# Reshaping a minibinder against a bacterial Ap4A hydrolase

The target is a bacterial diadenosine tetraphosphate (Ap4A) hydrolase of the HIT family. The site considered here is mostly helical, bordered by strand and loop residues.

Target sequence: MFTLDPRLEGDTIPVIQLGLSTVLLMDEPAWPWLILVPMRADVRELTDLSADERQVLIEEIALAERVLARLHRPDKLNVGALGNMVPQLHIHVIARHTTDPAWPRPVWGAVERTRHPPAAAADMVAALRTAFAAEARSDG

Starting minibinder, 66 residues: MKTAIEELKEFLEENPDIKDPEIVYSEKYRLAVFTYTTADGERDDEIAFSTKEEYEEALKIVEELR

Backbone model:
Amino acid sequence: MFTLDPRLEGDTIPVIQLGLSTVLLMDEPAWPWLILVPMRADVRELTDLSADERQVLIEEIALAERVLARLHRPDKLNVGALGNMVPQLHIHVIARHTTDPAWPRPVWGAVERTRHPPAAAADMVAALRTAFAAEARSDG
Amino acid sequence: MKTAIEELKEFLEENPDIKDPEIVYSEKYRLAVFTYTTADGERDDEIAFSTKEEYEEALKIVEELR
Repeated sequence: MFTLDPRLEGDTIPVIQLGLSTVLLMDEPAWPWLILVPMRADVRELTDLSADERQVLIEEIALAERVLARLHRPDKLNVGALGNMVPQLHIHVIARHTTDPAWPRPVWGAVERTRHPPAAAADMVAALRTAFAAEARSDG
Repeated sequence: MKTAIEELKEFLEENPDIKDPEIVYSEKYRLAVFTYTTADGERDDEIAFSTKEEYEEALKIVEELR
């Protein structure tokens, strides 16, 4: 049975479920920051997924990248999986601008943690879901 | 409960001029997507539905418009 790690659940806002992954918005307003979690029990590493599942995952990551590109027009996208604190496999997809507060460094630890104001979070989730719909449909 | 169904109902109420409303399924991403034709003849994709329950309810809503 798949269960989202409570630390991920506590730090994020649900956006949408795809065929393999649930997509979460990191509750950090400094960057547009998505997290994809494969909805499979006991998955800690990419090699815990089948080859077919990894192919699905990479396409879902690419979809998330197109969504962030559509909404935020970033200078770069960062993709990473860091499991030392939360071992459940989760993939970060982060929109970066050369003006962001951590550029050119990774975003971890770069700013004092804050959260999205609730109304702003709801607006962002709605915009993300619309963008996922548009990008998923256009890619077929 | 997800708000996608409420969003669909509000969108339809606010946009009575749309044409050919449809729920289209993306097999690749396992998403149902609400799409429609604008007054200019273009197709817009608006709302995604991730659960079977949402998909079935959205289908009922859209079928009543046809």

All structures and shifts in binding described here come from computation, not experiment. Each round makes substitutions in the reference, the best design so far. The first reference is the starting design, which has no reliable placement on the target.

## 1. K2R+V24G+R30Y+I47V

This variant is a poorer predicted binder than the start and is dropped. Neither design can be placed with confidence, so contacts cannot explain the difference.

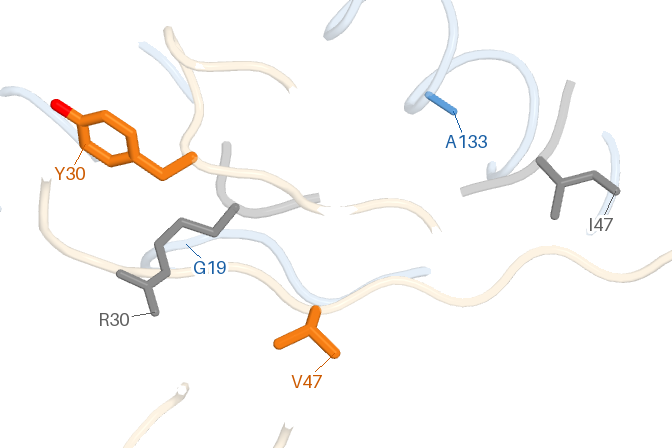
R30Y and I47V near target Gly19 and Ala133, with old side chains gray, new ones orange and target residues blue. Dashes in these pictures mark polar contacts in a single prediction; the text goes by what most predictions agree on, which may be fewer bonds.

## 2. S26V+I47V

The pair gives a better predicted binder, which becomes the reference. A defined pose emerges: binder Val26, in the first strand, rests against target Ala136 and Arg137, while binder Val47 only grazes target Ala133. Valine plausibly suits alanine's methyl group and arginine's hydrocarbon stem better than serine does, though neither substitution is tested alone.

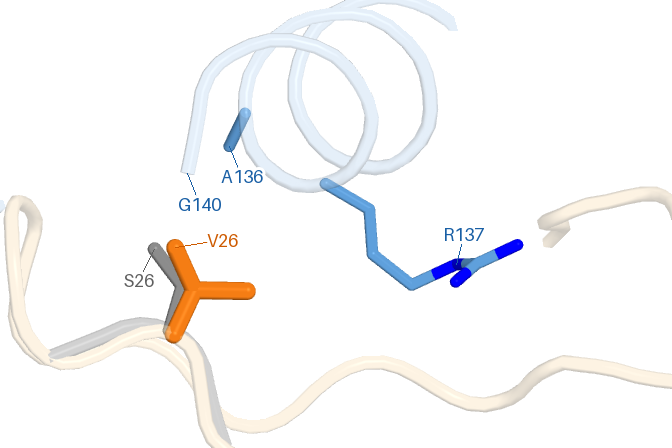
S26V beside target Ala136, Arg137 and Gly140.

## 3. E7R+K28E+T35V+D45E

A poorer predicted binder results, and its pose is uncertain. In the reference, binder Lys28 forms salt bridges with target Glu59 and Asp139, while binder Thr35 hydrogen-bonds to target Arg137 and binder Asp45 pairs with its charge. Reversing the lysine's charge may cause repulsion, and valine lacks threonine's hydroxyl.

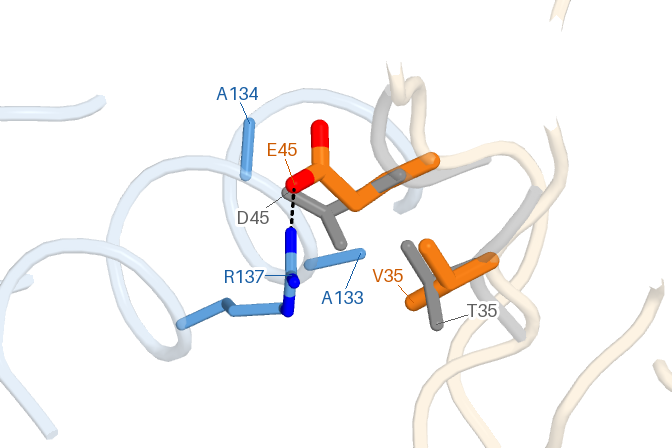
D45E and T35V with target Ala133, Ala134 and Arg137.

## 4. A4R+V33L

These substitutions make a poorer predicted binder, with no dependable placement. Binder Val33 lies against target Ala133 and Arg137 in the reference, where leucine may fit less well. Binder Ala4 skims target Arg129, so an arginine there could bring like charges together.

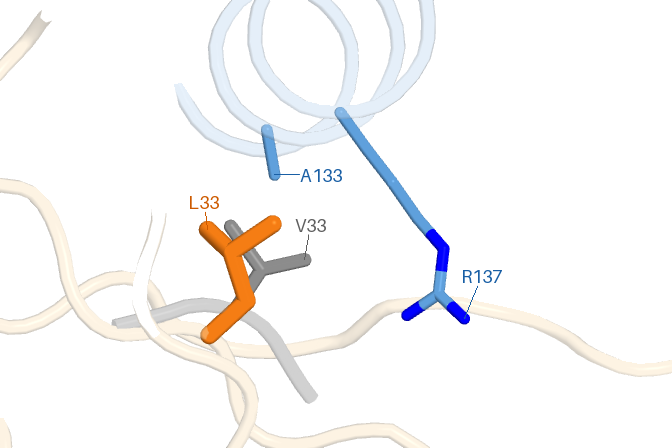
V33L next to target Ala133 and Arg137.

## 5. E13K+R43E+D45P

This design is a far better predicted binder, and all three substitutions carry forward. Binder Arg43 sits close to the similarly positive target Arg137; its replacement, Glu43, packs there and forms a salt bridge. Binder Pro45 gives up aspartate's bridge to that arginine and its contact with target Ala133, but still meets target Ala134 and Arg137. Binder Val33 loses touch with the arginine, and binder Lys13 has no lasting contact. Turning repulsion into attraction is a likely explanation, although R43E is not isolated.

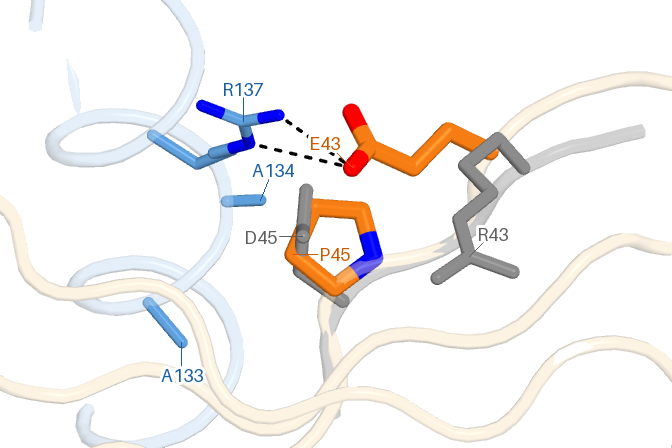
D45P and R43E with target Ala133, Ala134 and Arg137.

## 6. L31P+E46L+V47A+A48G

The outcome is a far poorer predicted binder whose position is unresolved. In the reference, binder Leu31 nestles against target Ile16 and Leu18, and the backbones of binder Glu46 and Ala48 hydrogen-bond to target Thr130 and Arg129, respectively. Proline and glycine both tend to destabilize strands, which could undermine these contacts.

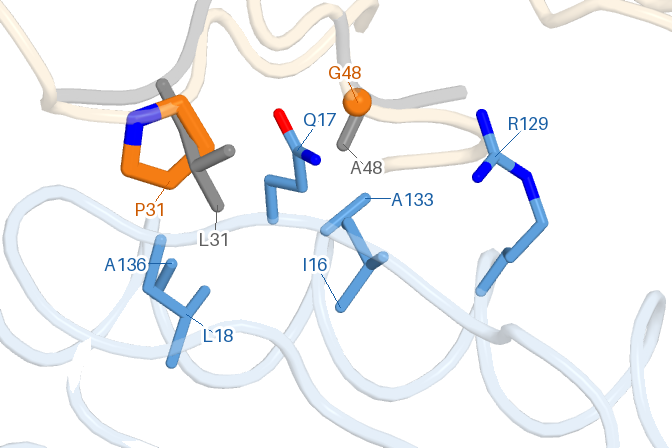
L31P and A48G, laid onto the earlier design's pose, near target Ile16, Leu18, Arg129 and Ala133.

## 7. E7M+V26G+Y29F+L31E

Together these yield a far poorer predicted binder, lacking a credible pose. In the reference, binder Tyr29 hydrogen-bonds to target Arg66 and Asp139, and binder Glu7 forms a salt bridge with target Arg129. Phenylalanine lacks the hydroxyl and methionine the charge. The binder also loses the Val26 side chain and trades nonpolar Leu31 for an acid, so several losses may add up.

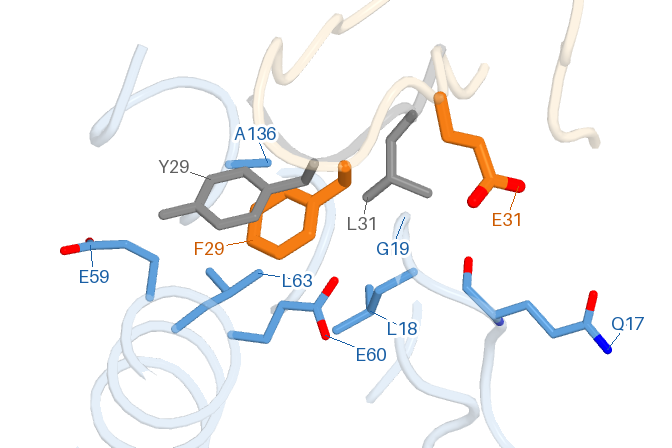
Y29F and L31E among target Leu18, Gly19, Glu59, Leu63 and Ala136.

## 8. M1F+S50P

The variant is a far poorer predicted binder. Binder Phe1 reaches target Ile13 and Val125, abandoning methionine's contact with target Ala122. Binder Pro50 still touches target Gln17 but loses serine's hydrogen bond to that residue's backbone. The missing bond may matter, though either substitution could be responsible.

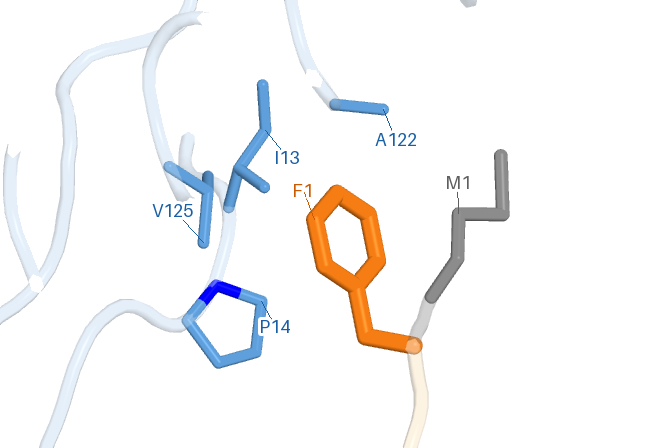
M1F with target Ile13, Pro14, Ala122 and Val125.

## 9. Y29W+E46L+S50Y

This round produces a far poorer predicted binder that cannot be reliably placed. Besides its side-chain hydrogen bonds, the reference's Tyr29 fits against target Leu63, Ala136 and Asp139 and bonds backbone to backbone with target Gly19. Tryptophan may be too bulky for that niche, as may tyrosine in place of the binder's small Ser50.

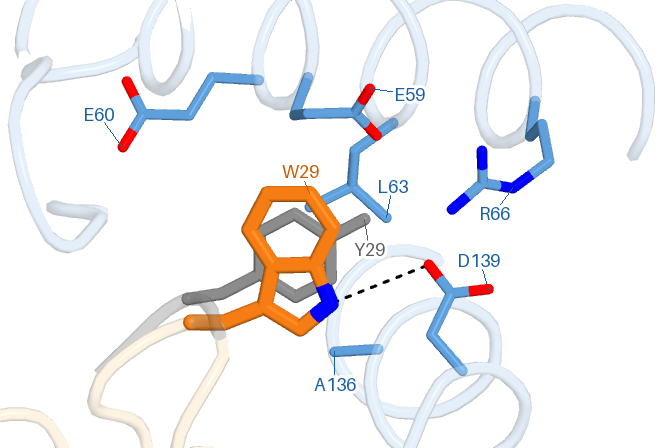
Y29W among target Glu59, Leu63, Arg66, Ala136 and Asp139.

## 10. L31Y+E46D+V47E

Here the design is a far poorer predicted binder, without a settled pose. Tyrosine may overfill the space binder Leu31 occupies beside target Ile16 and Leu18. Aspartate, a weak strand former, could also disturb the backbone bond from binder position 46 to target Thr130.

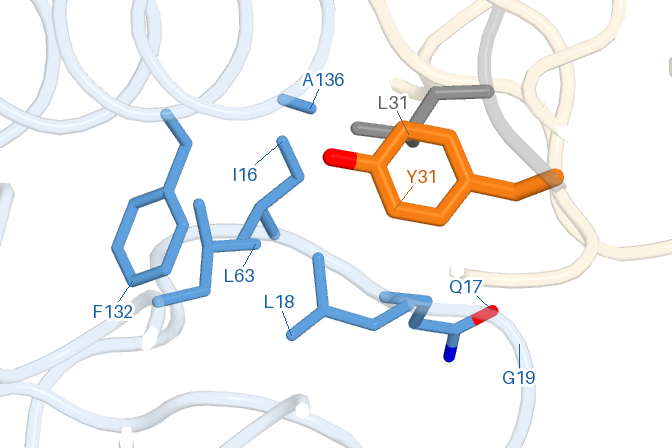
L31Y near target Ile16, Leu18, Leu63 and Phe132.

## 11. M1L+A4E+E46Y+V47L

The result is about as good a predicted binder as the reference, which stays. Binder Glu4 gains a salt bridge to target Arg129 as binder Glu7 loses its own, perhaps an even trade. Binder Leu1 makes no persistent contact. Binder Tyr46 retains the backbone bond to target Thr130, and binder Leu47, like valine, only brushes target Ala133.

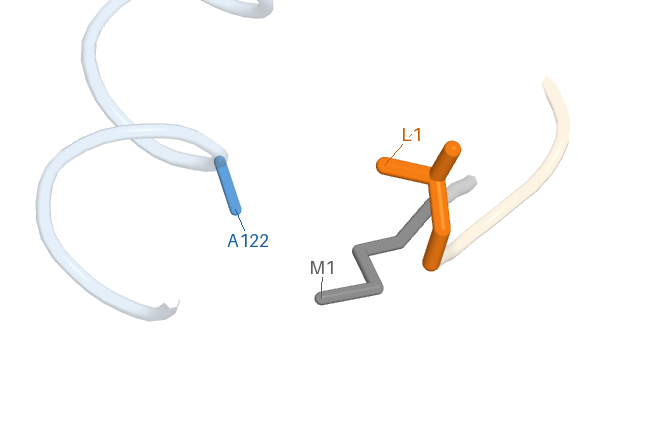
M1L beside target Ala122.

## 12. Y29T+L31A+E46K

A far poorer predicted binder comes out of this round, its placement in doubt. Shrinking binder Tyr29 and Leu31 probably strips away packing against target Leu63, Ile16 and Leu18. A contribution from the charge reversal at binder position 46 cannot be excluded.

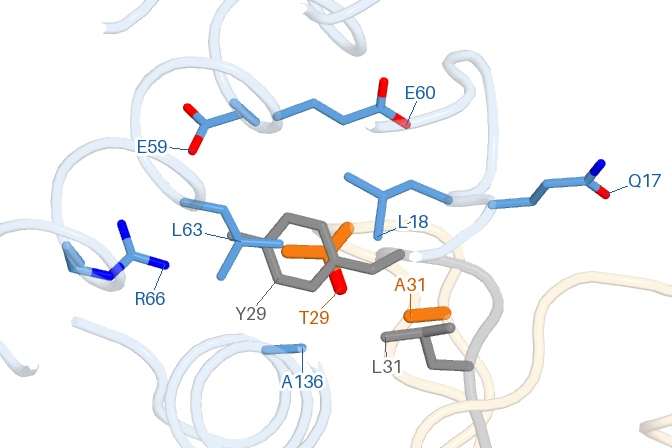
Y29T and L31A with target Leu18, Leu63, Arg66 and Ala136.

## 13. E27K+R30A+Y55R+R66K

This combination is a better predicted binder and takes over as the reference. Binder Arg30 leans on target Gly19, whereas its replacement, Ala30, hardly reaches it. Binder positions 27, 55 and 66 have no consistent target contact before or after. The contacts do not explain the gain.

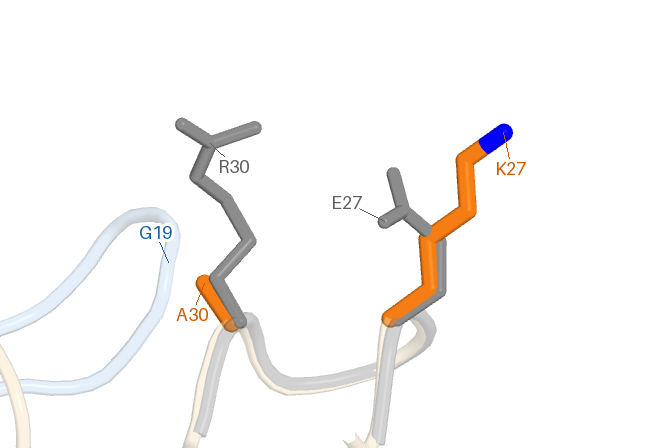
R30A and E27K with target Gly19.

## 14. L31H+E43M+P45D+A48V

Against the new reference, this is a far poorer predicted binder. The pose shifts, and binder Met43 loses the salt bridge to target Arg137, although binder Asp45 forms one. Binder His31 leaves target Ile16, now touched by binder Val48, and hydrogen-bonds to the backbone of target Ala136. Binder Val26 loses that alanine, and binder Met1 changes partners. The new contacts apparently do not make up for the old.

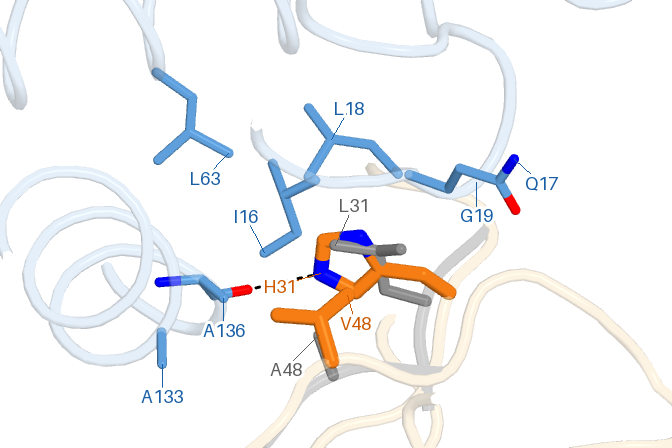
L31H and A48V, with the old binder laid onto the new pose, near target Ile16, Leu18, Ala133 and Ala136.

## 15. E7Y+V26A+K28Y+V33Y

These substitutions leave a far poorer predicted binder with no trustworthy pose. Tyrosines cannot reproduce the salt bridges of binder Glu7 and Lys28. Alanine also offers less packing surface than binder Val26, and a ring at binder position 33 may crowd target Ala133.

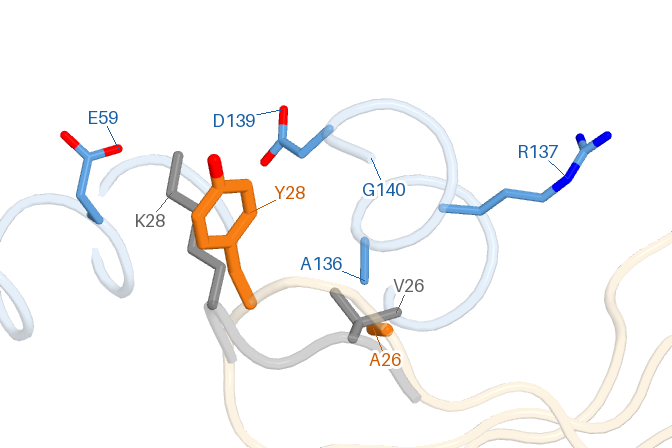
K28Y and V26A with target Glu59, Ala136, Arg137 and Asp139.

## 16. E7D+V33M+E43Q+P45N

The design is a far poorer predicted binder. The shorter binder Asp7 no longer bridges to target Arg129, and neutral binder Gln43 scarcely meets target Arg137. Binder Asn45 and Val24 also lose contact with the latter arginine, while binder Met33 and Thr35 gain it. This suggests that packing does not replace the charge pairs, though binder Leu31 also slips off target Leu18.

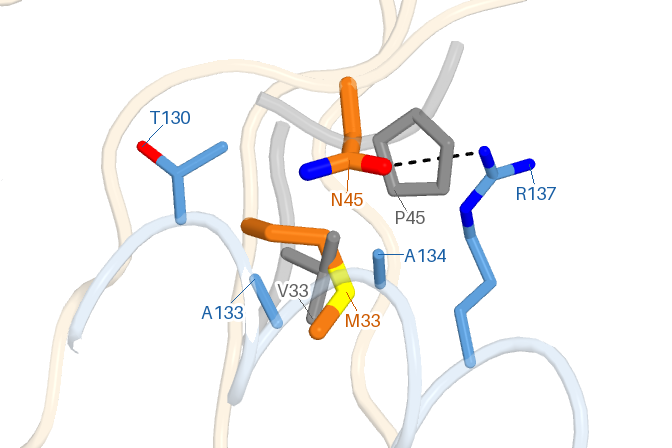
P45N and V33M near target Thr130, Ala133, Ala134 and Arg137.

## 17. K28R+E43Y+S50Y

This set gives a far poorer predicted binder of uncertain placement. Binder Arg28 preserves the positive charge, but binder Tyr43 cannot form a salt bridge with target Arg137, and binder Tyr50 may be too large beside target Gln17. Their effects cannot be separated.

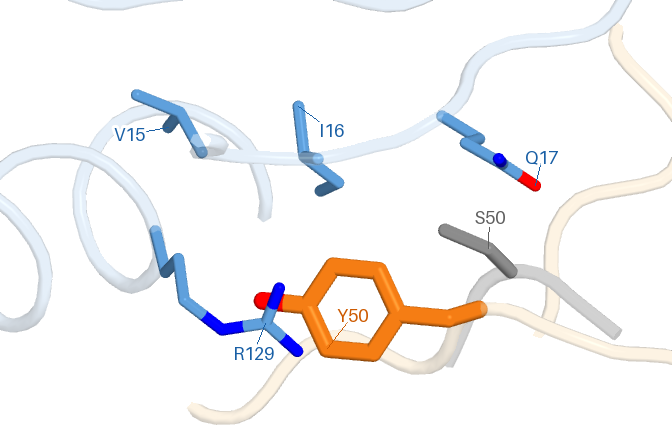
S50Y, laid onto the earlier design's pose, near target Val15, Ile16, Gln17 and Arg129.

## The resulting design and what the predictions favor

The best design comes from round 13 and is a far better predicted binder than the start. It carries E13K+S26V+E27K+R30A+R43E+D45P+I47V+Y55R+R66K.

Final sequence: MKTAIEELKEFLKENPDIKDPEIVYVKKYALAVFTYTTADGEEDPEVAFSTKEEREEALKIVEELK

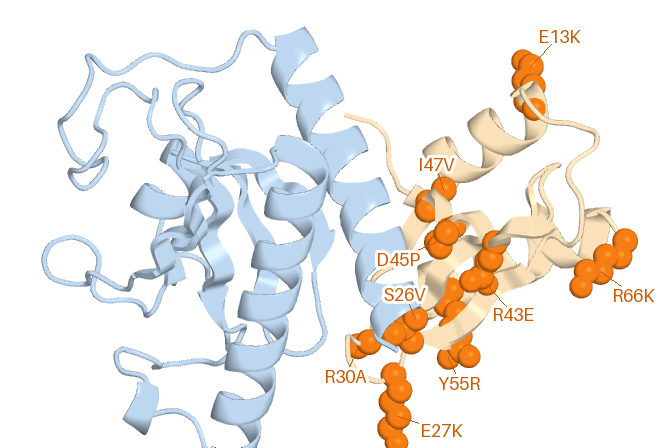
The whole final complex, with the target pale blue, the binder pale orange and side chains that differ from the start as orange spheres.

Because substitutions always come in groups, preferences at single positions are inferences. The predictions favor complementary charges: binder Glu43 facing target Arg137, a binder glutamate at position 7 (or perhaps 4) facing target Arg129, and binder Lys28 between target Glu59 and Asp139.

They also favor modest nonpolar side chains. Binder Val24, Val26, Val33 and Pro45 cover the target helix from Ala133 to Arg137, binder Leu31 meets target Ile16 and Leu18, and binder Met1 rests on target Ala122 and Val125. Binder Tyr29 combines ring packing with hydrogen bonds, and the small binder Ser50 bonds to the backbone of target Gln17. Binder positions 46 and 48 hydrogen-bond through their own backbones, so preserving the strand probably matters there.

The predictions disfavor a positive charge beside target Arg137, removal of the salt bridges, strand-breaking residues at binder positions 31 and 48, extra bulk at binder positions 33 and 50, and changes to the size or polarity of binder Tyr29 and Leu31.